Side-chain substitutions in a minibinder against the flagellar protein FlgN

The site considered here, on the flagellar protein FlgN from Alphaproteobacteria, poses a problem of mixed chemistry. Its helices expose alanines and larger aliphatic side chains, interspersed with hydroxyl groups and bordered by charged residues. A binder has to cover the nonpolar surface closely without stripping polar groups of water and leaving them unpartnered.

The target sequence, which may be a single domain of the protein, is: MSDKTLAAQRVADLINDAERAMDQAMAKASILVAELPQLQAQAGLNASWAQPAIVSVCAALSDMTTARGSLISAHRSLSVIQRKLGLVTTLLPGNDKASEGPIVPTSAFGDDRVVALRA

The starting design, a helical minibinder of 72 residues, is: SNPAIDLYRFIKRRGLTDEQIARVFPLLLQAGKASGWSEEKKRDIKEGYEEMARDSGDPELIKRYEEVVAAQ

Predicted starting complex, target first:
């Protein structure tokens, strides 16, 4: 495998792993936000006491959503660069949900048609 | 490319129930008010909540959405 191909594969592995970790954090934070008011009431906490924490978790969730959008944009930019350089990338085994485009199996860099062109 | 619609679709795909999601969006609106988030960001959150309510097909969730937005 060429040095460029090895580097592209490592980048694909890293960005897919980062996206997966972000997705898990967002899912857990969403459950936390959904459950906090009920748990606060069960614990007998005053609503004014808990509000700053709820506001902070909501802000974190909002920021994660924005950060996820930026990460997806970075992924797309890397895919464009790889296509311009004629590089071939491979999908992460079984975990690349972000590249489930309707036309071809794609690499970890979104809808990467470079793999299809080489076939 | 509304981030709040993206959030709705994401957490639904991750298995949150419509009831859980219906608890998230009113709290996001309250946090935006309390924290002085931009009008664009608050509008985006309302749109995400609207999509959740309409997509659910549940009259009670649609009514809850309308009540929350009217109170803003």
């Amino acid at each position: 495998m060429s040095d460029k191909t090895l580097a592209a594969q490592r980048v694909a592995d890293l960005i897919n792993d980062a996206e997966r970790a972000m997705d898990q954090a967002m899912a857990k934070a969403s459950i936390l936000v959904a459950e906090l008011p009920q748990l606060q009431a069960q614990a007998g906490l005053n609503a004014s006491w808990a509000q700053p924490a709820i506001v902070s978790v909501c802000a974190a969730l909002s920021d994660m959503t924005t950060a996820r959008g930026s990460l997806i944009s970075a992924h797309r930019s890397l895919s464009v660069i790889q296509r311009k350089l004629g590089l071939v990338t491979t999908l992460l085994p079984g975990n690349d949900k972000a590249s489930e485009g309707p036309i071809v199996p794609t690499s970890a860099f979104g809808d990467d048609r470079v793999v299809a062109l080489r076939a | 490319s509304n981030p709040a619609i993206d959030l709705y679709r994401f957490i639904k795909r991750r298995g949150l129930t419509d009831e859980q999601i219906a608890r998230v969006f009113p709290l996001l609106l309250q946090a935006g008010k309390a924290s002085g988030w931009s009008e664009e960001k608050k509008r985006d959150i309302k749109e995400g909540y609207e999509e959740m309510a309409r997509d659910s097909g549940d009259p009670e969730l649609i009514k809850r959405y309308e009540e929350v937005v009217a109170a803003q």

All structures and binding outcomes here are computer predictions, and none is a measurement. Each round makes one substitution in the working design, meaning the best variant up to that point, and is judged against it. Substituted positions always belong to the binder.

Round 1. W37→F alters a loop residue that rests against target A59 and S62. Predicted affinity falls, and W37 is kept. The variant cannot be placed reliably on the target, so its contacts are unknown. Phenylalanine is still aromatic, but its smaller ring may cover this patch less fully than the indole does.

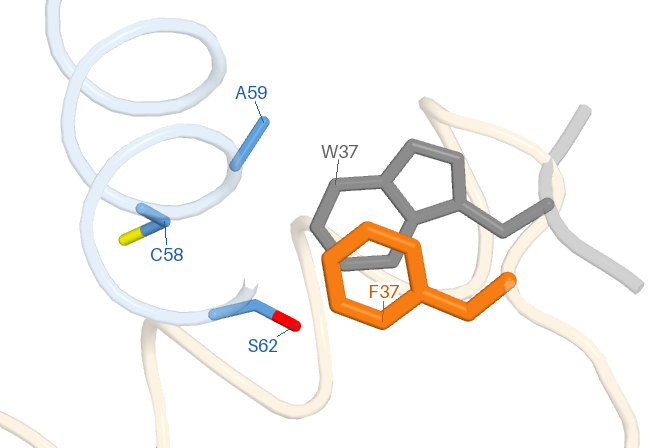
W37→F beside target C58, A59 and S62, with the old side chain in gray, the new one in orange and target residues in blue. Only one of the repeated predictions is pictured each time, with dashes for its possible hydrogen bonds; the description keeps to bonds found in a majority of the models.

Round 2. W37→N replaces the same tryptophan, over target A59 and S62, with a short amide. The substitution is predicted to be severely damaging and is discarded. Again no dependable binding geometry emerges. Asparagine gives up both size and nonpolar character, which may be why it costs more than phenylalanine.

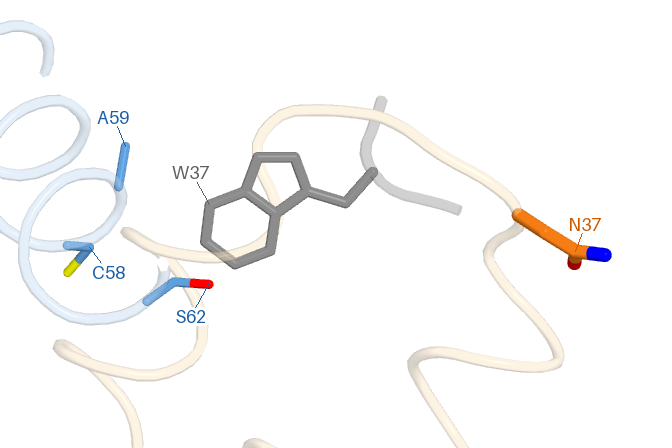
W37→N, with the variant overlaid on the earlier design's pose, near target C58, A59 and S62.

Round 3. L27→F changes a helix 2 leucine that contacts target V33, P37 and I54. Predicted affinity is lower, so the leucine stays. The bound arrangement is too uncertain to yield new contacts. Since both side chains are hydrophobic, shape is the likelier difficulty: a rigid, flat ring may not fit where a branched aliphatic chain does.

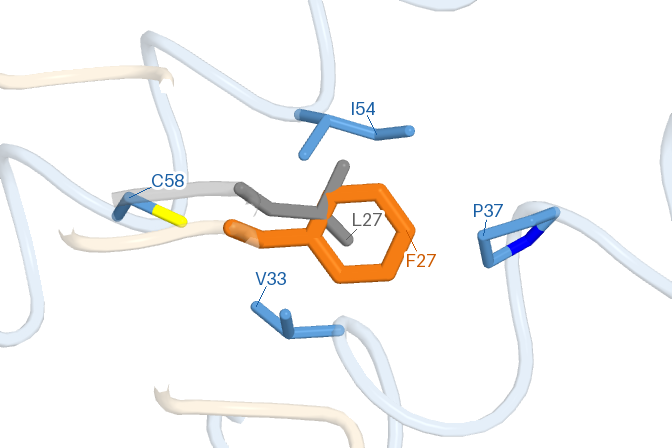
L27→F among target V33, P37, I54 and C58.

Round 4. L16→D puts a carboxylate in the loop after helix 1, where leucine touches target S30 and I31. Predicted affinity falls steeply, and the working design is unchanged. No trustworthy placement is obtained for the variant. A plausible cause is the cost of removing water from a charged group beside two residues that offer no countercharge.

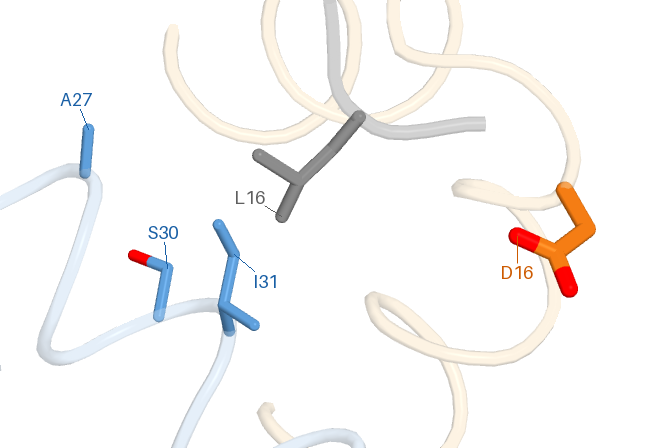
L16→D, with the variant overlaid on the earlier design's pose, near target A27, S30 and I31.

Round 5. S35→K lengthens a helix 2 side chain that only grazes target V55. The change is predicted to be advantageous, and K35 enters the working design. The lysine lies against V55, and neighboring binder A34 gains contact with the same valine. Although lysine ends in a charge, its methylene chain is nonpolar and probably supplies surface that serine is too short to offer.

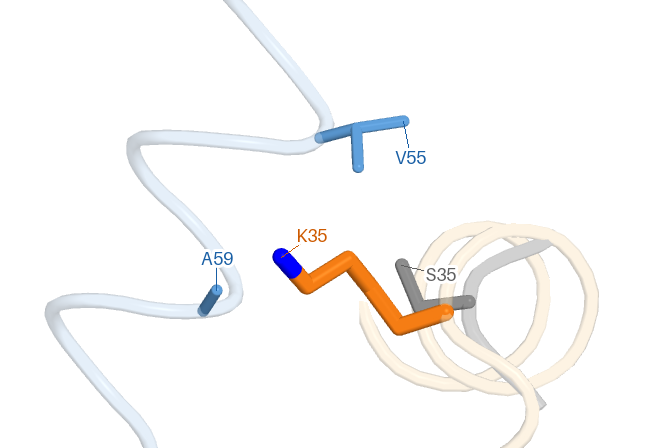
S35→K beside target V55 and A59.

Round 6. A4→Y places a large aromatic residue on helix 1, where alanine has no persistent contact with the target. Predicted affinity is essentially unchanged, and A4 is retained. The tyrosine hydrogen-bonds to target S62 and leans on target T65. These additions bring no evident benefit in this design, and the contacts alone do not say why.

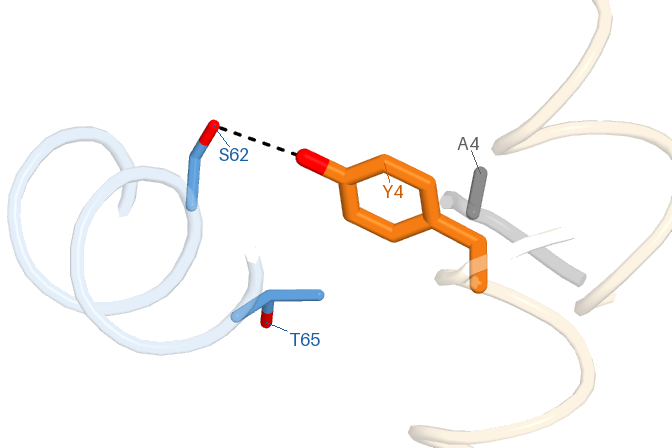
A4→Y beside target S62 and T65.

Round 7. L16→V shortens the loop residue that touches target S30 and I31, while keeping it aliphatic. Predicted affinity rises sharply, and V16 is carried forward. The binder shifts on the target, with the valine now against target A27 and I31. Binder I11 moves from target S30 to M26 and A27, binder F10 exchanges target A27 for I72, and binder A34 loses target V55. The compact, β-branched valine may let helix 1 settle into a better register, so that much of the benefit could come through its neighbors.

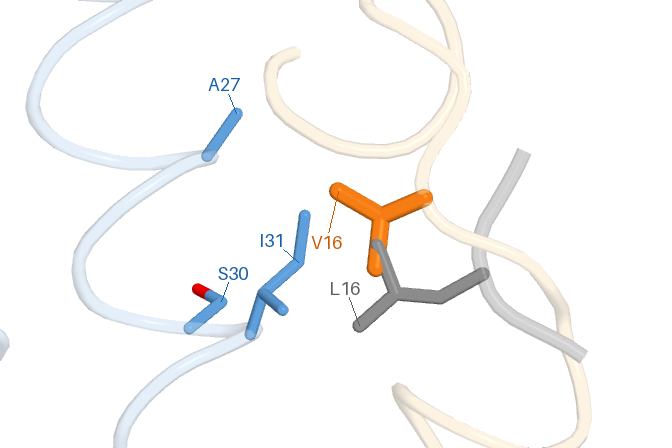
L16→V among target A27, S30 and I31.

Round 8. I11→Y changes the helix 1 isoleucine that now sits on target M26 and A27. Predicted affinity is much lower, and I11 stays. The binder moves, and the tyrosine meets target S30 instead. Binder F10 loses target I72 and binder R14 loses target R20, although binder A34 regains target V55. The ring is probably the wrong shape for the space the isoleucine fills, and it appears to undo part of the rearrangement of round 7.

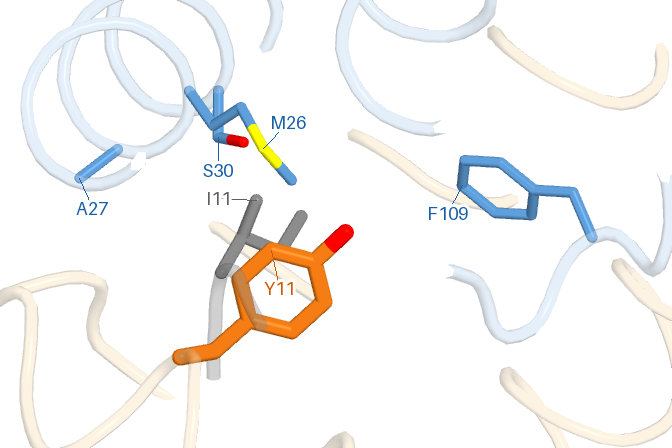
I11→Y with target M26, A27, S30 and F109.

Round 9. R14→Y replaces a helix 1 arginine lying along target R20, D23 and A27. This substitution is predicted to be damaging and is not adopted. The tyrosine touches target D23 and Q24 but neither R20 nor A27, while binder L7 picks up target T65. A bulky, stiff ring may be poorly suited to this charged edge of the site.

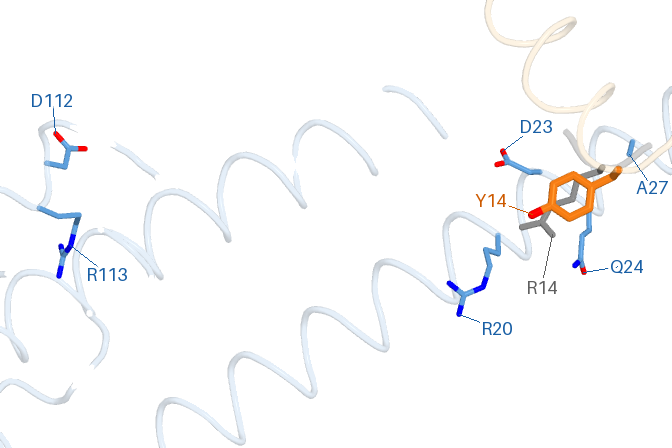
R14→Y with target residues including R20, D23, Q24 and A27.

Round 10. F10→I removes a helix 1 ring that contacts target D23, R68 and I72. The substitution is predicted to be tolerated, but with no gain the working design keeps F10. In a shifted pose, the isoleucine touches target D23 and M26. Binder I11 adds target S30 and binder Q20 adds target A34, while binder R14 parts from target R20. The new contacts may offset the lost ones, suggesting that position 10 does not strictly need an aromatic residue.

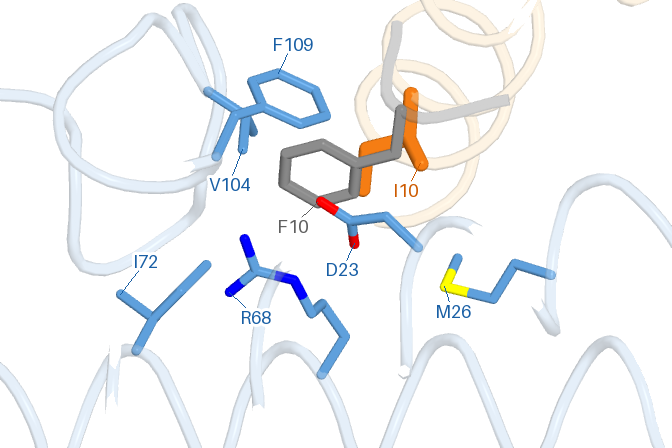
F10→I with target residues including D23, M26, R68 and I72.

Round 11. R14→N puts a small, neutral amide in place of the arginine that spans target R20, D23 and A27. Predicted affinity holds about level, and R14 remains. The asparagine reaches only D23, and binder I11 gains target S30. The positive charge thus seems dispensable, perhaps because attraction to target D23 is partly cancelled by repulsion from target R20. Together with round 9, this suggests that a small polar group fits here more easily than an aromatic ring.

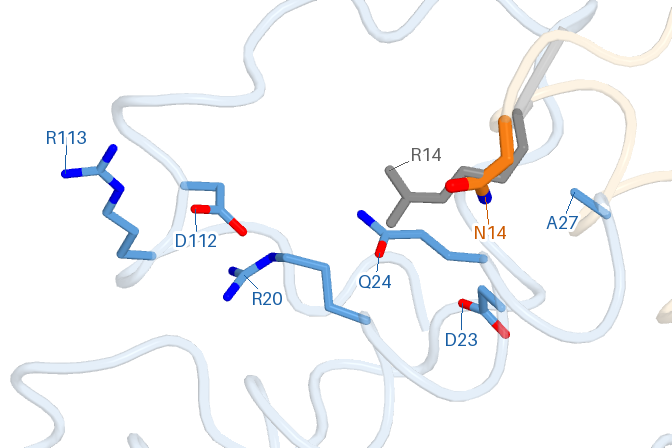
R14→N with target residues including R20, D23, Q24 and A27.

Round 12. R9→Y alters a helix 1 arginine that makes no lasting contact with the target. There is no appreciable change in predicted affinity, and the substitution is set aside. The tyrosine just brushes target E100, outside the main helical site, in a contact that is probably too slight to matter.

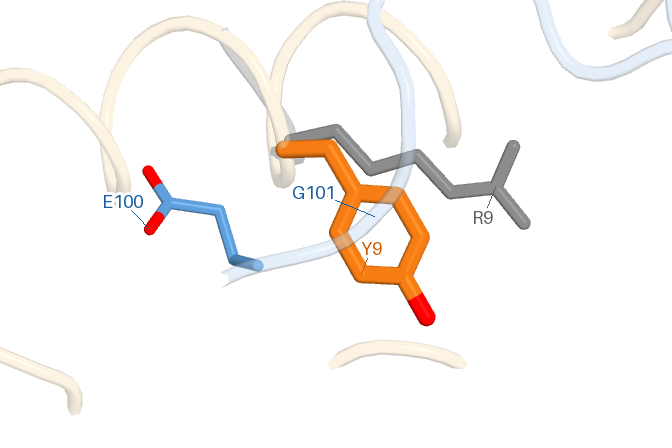
R9→Y, with the old binder overlaid on the new pose, near target E100 and G101.

Round 13. R9→I exchanges the same unengaged arginine for a branched hydrophobic residue. It is predicted to be tolerated without benefit, so R9 stays. The isoleucine finds no stable partner either, though the pose shifts and binder R14 loses target R20. That contact apparently contributes little, in keeping with round 11.

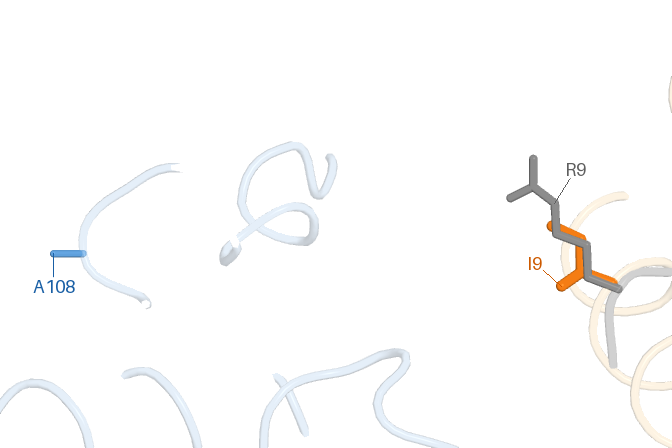
R9→I with target A108.

Round 14. R9→F offers a purely nonpolar ring at this position, where arginine stands clear of the target. Predicted affinity is about the same, and the working design is left as it is. The phenylalanine forms no consistent contact, and binder R14 again separates from target R20. The similar results for tyrosine, isoleucine and phenylalanine suggest that position 9 lies outside the functional interface.

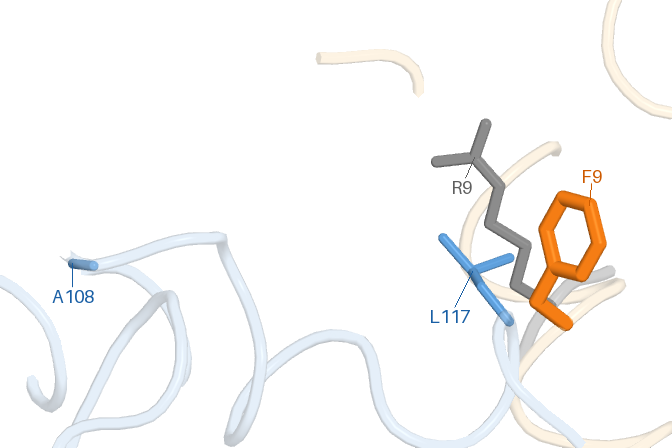
R9→F with target A108 and L117.

Round 15. L27→Y returns to the helix 2 leucine set among target V33, P37 and I54. Predicted affinity falls by a wide margin, and L27 is kept. The variant has no well-defined bound position from which to read contacts. As with phenylalanine, a ring may crowd this patch, and tyrosine could also bury a hydroxyl without a partner. The two rings are tried in different working designs, however, so the larger loss cannot be assigned to the hydroxyl alone.

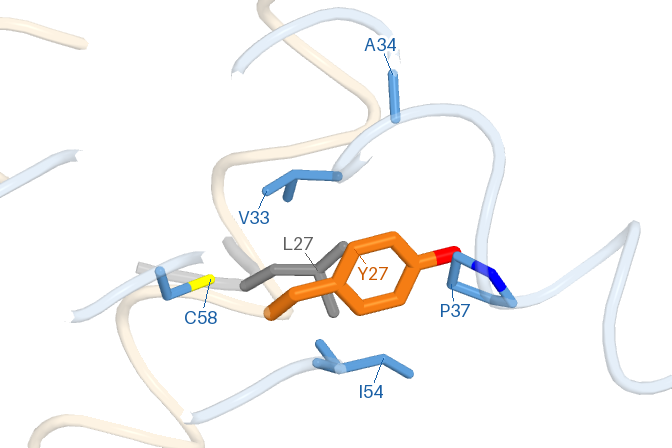
L27→Y, with the variant overlaid on the earlier design's pose, near target V33, A34, P37, I54 and C58.

Round 16. I11→L swaps the isoleucine on target M26 and A27 for its isomer. The substitution is predicted to be strongly damaging and is dropped. Like tyrosine, leucine ends up against target S30 in a displaced pose. Binder F10, R14 and V16 lose target I72, R20 and A27, respectively, while binder A34 recovers target V55. Because size and hydrophobicity hardly change, the position of the branch is the likely cause, with β-branching suiting this spot better than γ-branching.

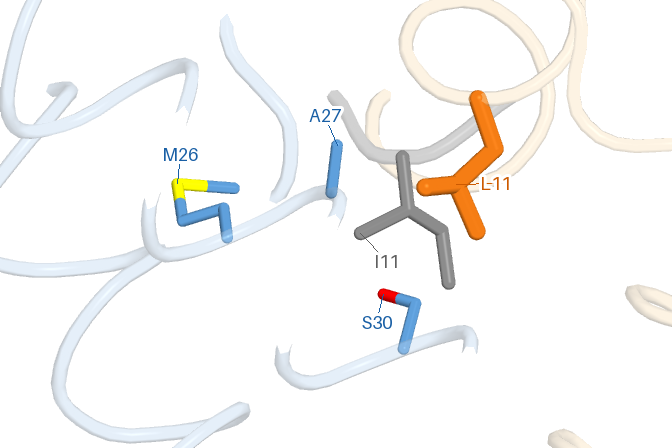
I11→L among target M26, A27 and S30.

Round 17. A4→Y is made again, now in a working design containing V16, where the alanine still has no regular contact with the target. Predicted affinity is higher, and Y4 joins the working design. As in round 6, the tyrosine forms a hydrogen bond with target S62 and rests on target T65, so its own contacts do not explain the different outcome. The two backgrounds differ only at position 16, which suggests that the pose associated with valine lets the same interactions form more favorably.

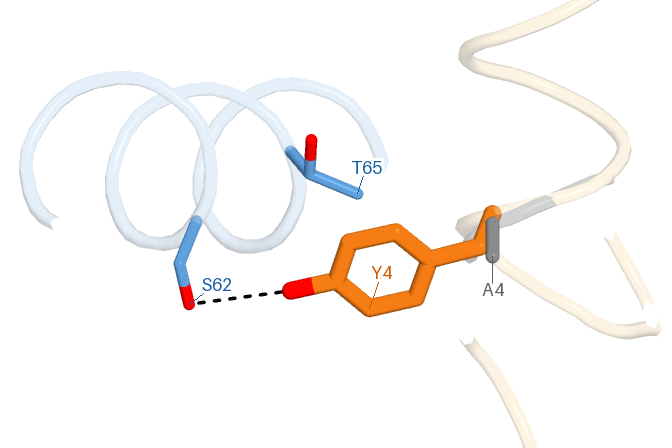
A4→Y next to target S62 and T65.

Round 18. I11→L is repeated with Y4 present, again replacing an isoleucine that contacts target M26 and A27. Predicted affinity falls heavily, and I11 is retained. The leucine once more touches target S30. Binder L7 loses target M26, binder F10 trades target R68 and I72 for A27, and binder R13 comes close to the like charge of target R68. The tyrosine at position 4 appears unable to compensate for disturbed packing along helix 1.

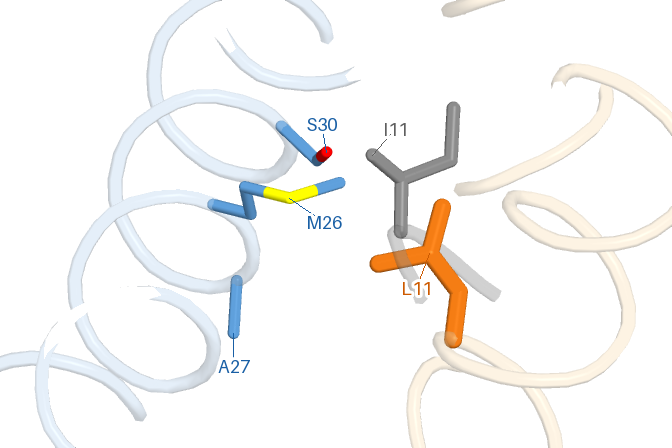
I11→L next to target M26, A27 and S30.

Round 19. W37→Q substitutes a flexible amide for the loop tryptophan covering target A59 and S62. Predicted affinity is lower, and W37 stays. The glutamine keeps no steady hold on the target. Binder K41 loses its hydrogen bond to target S62 and binder F10 loses target M26, although binder Q20 gains target A34. Every smaller replacement tried here fares worse, so the broad indole probably matters for coverage and may also help position K41.

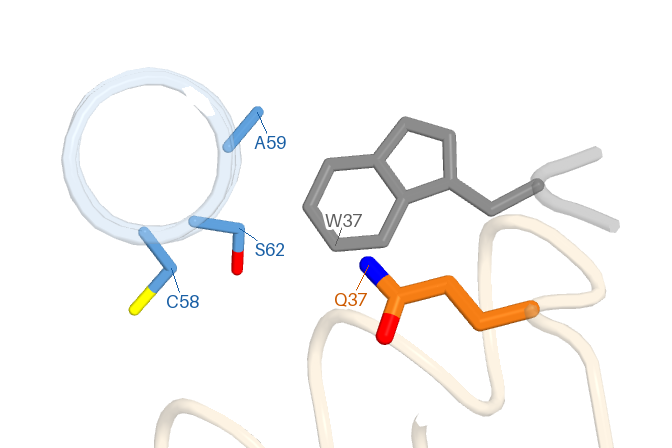
W37→Q beside target C58, A59 and S62.

The best design of the series is that of round 17, which combines A4→Y, L16→V and S35→K. Its predicted affinity is much higher than that of the starting design, and its interface is modelled with confidence.

Its sequence is: SNPYIDLYRFIKRRGVTDEQIARVFPLLLQAGKAKGWSEEKKRDIKEGYEEMARDSGDPELIKRYEEVVAAQ

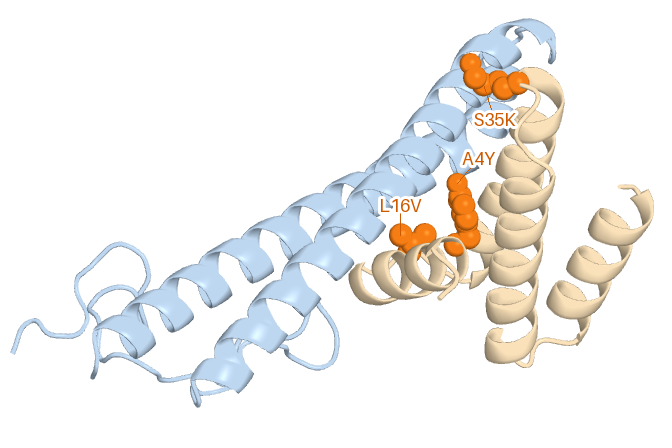
The whole final complex, with the target in pale blue, the binder in pale orange and the side chains that differ from the start as orange spheres.

The predictions favor a binder whose aliphatic side chains match this target in shape as well as polarity. Position 11 calls for isoleucine against target M26 and A27, position 16 for valine against target A27 and I31, and position 27 for leucine against target V33 and I54. Binder L7, R23, V24, L28 and A31 fill out the modelled surface, but their preferences are untested.

Larger side chains are favored along the target stretch from V55 to T65. Binder K35 reaches target V55, binder W37 covers target A59 and S62, and binder Y4 and K41 both hydrogen-bond to that serine. The predicted benefit of Y4 appears only with V16 in place. Elsewhere there is more latitude: position 10 accepts phenylalanine or isoleucine, position 14 accepts arginine or asparagine, and position 9 is indifferent to every residue tried.

The predictions disfavor aromatic rings at position 27, tyrosine at 11 or 14, aspartate at 16 and smaller replacements for the tryptophan at 37. They also warn against assuming that similar residues are interchangeable, since leucine does far worse than isoleucine at position 11 and far worse than valine at position 16.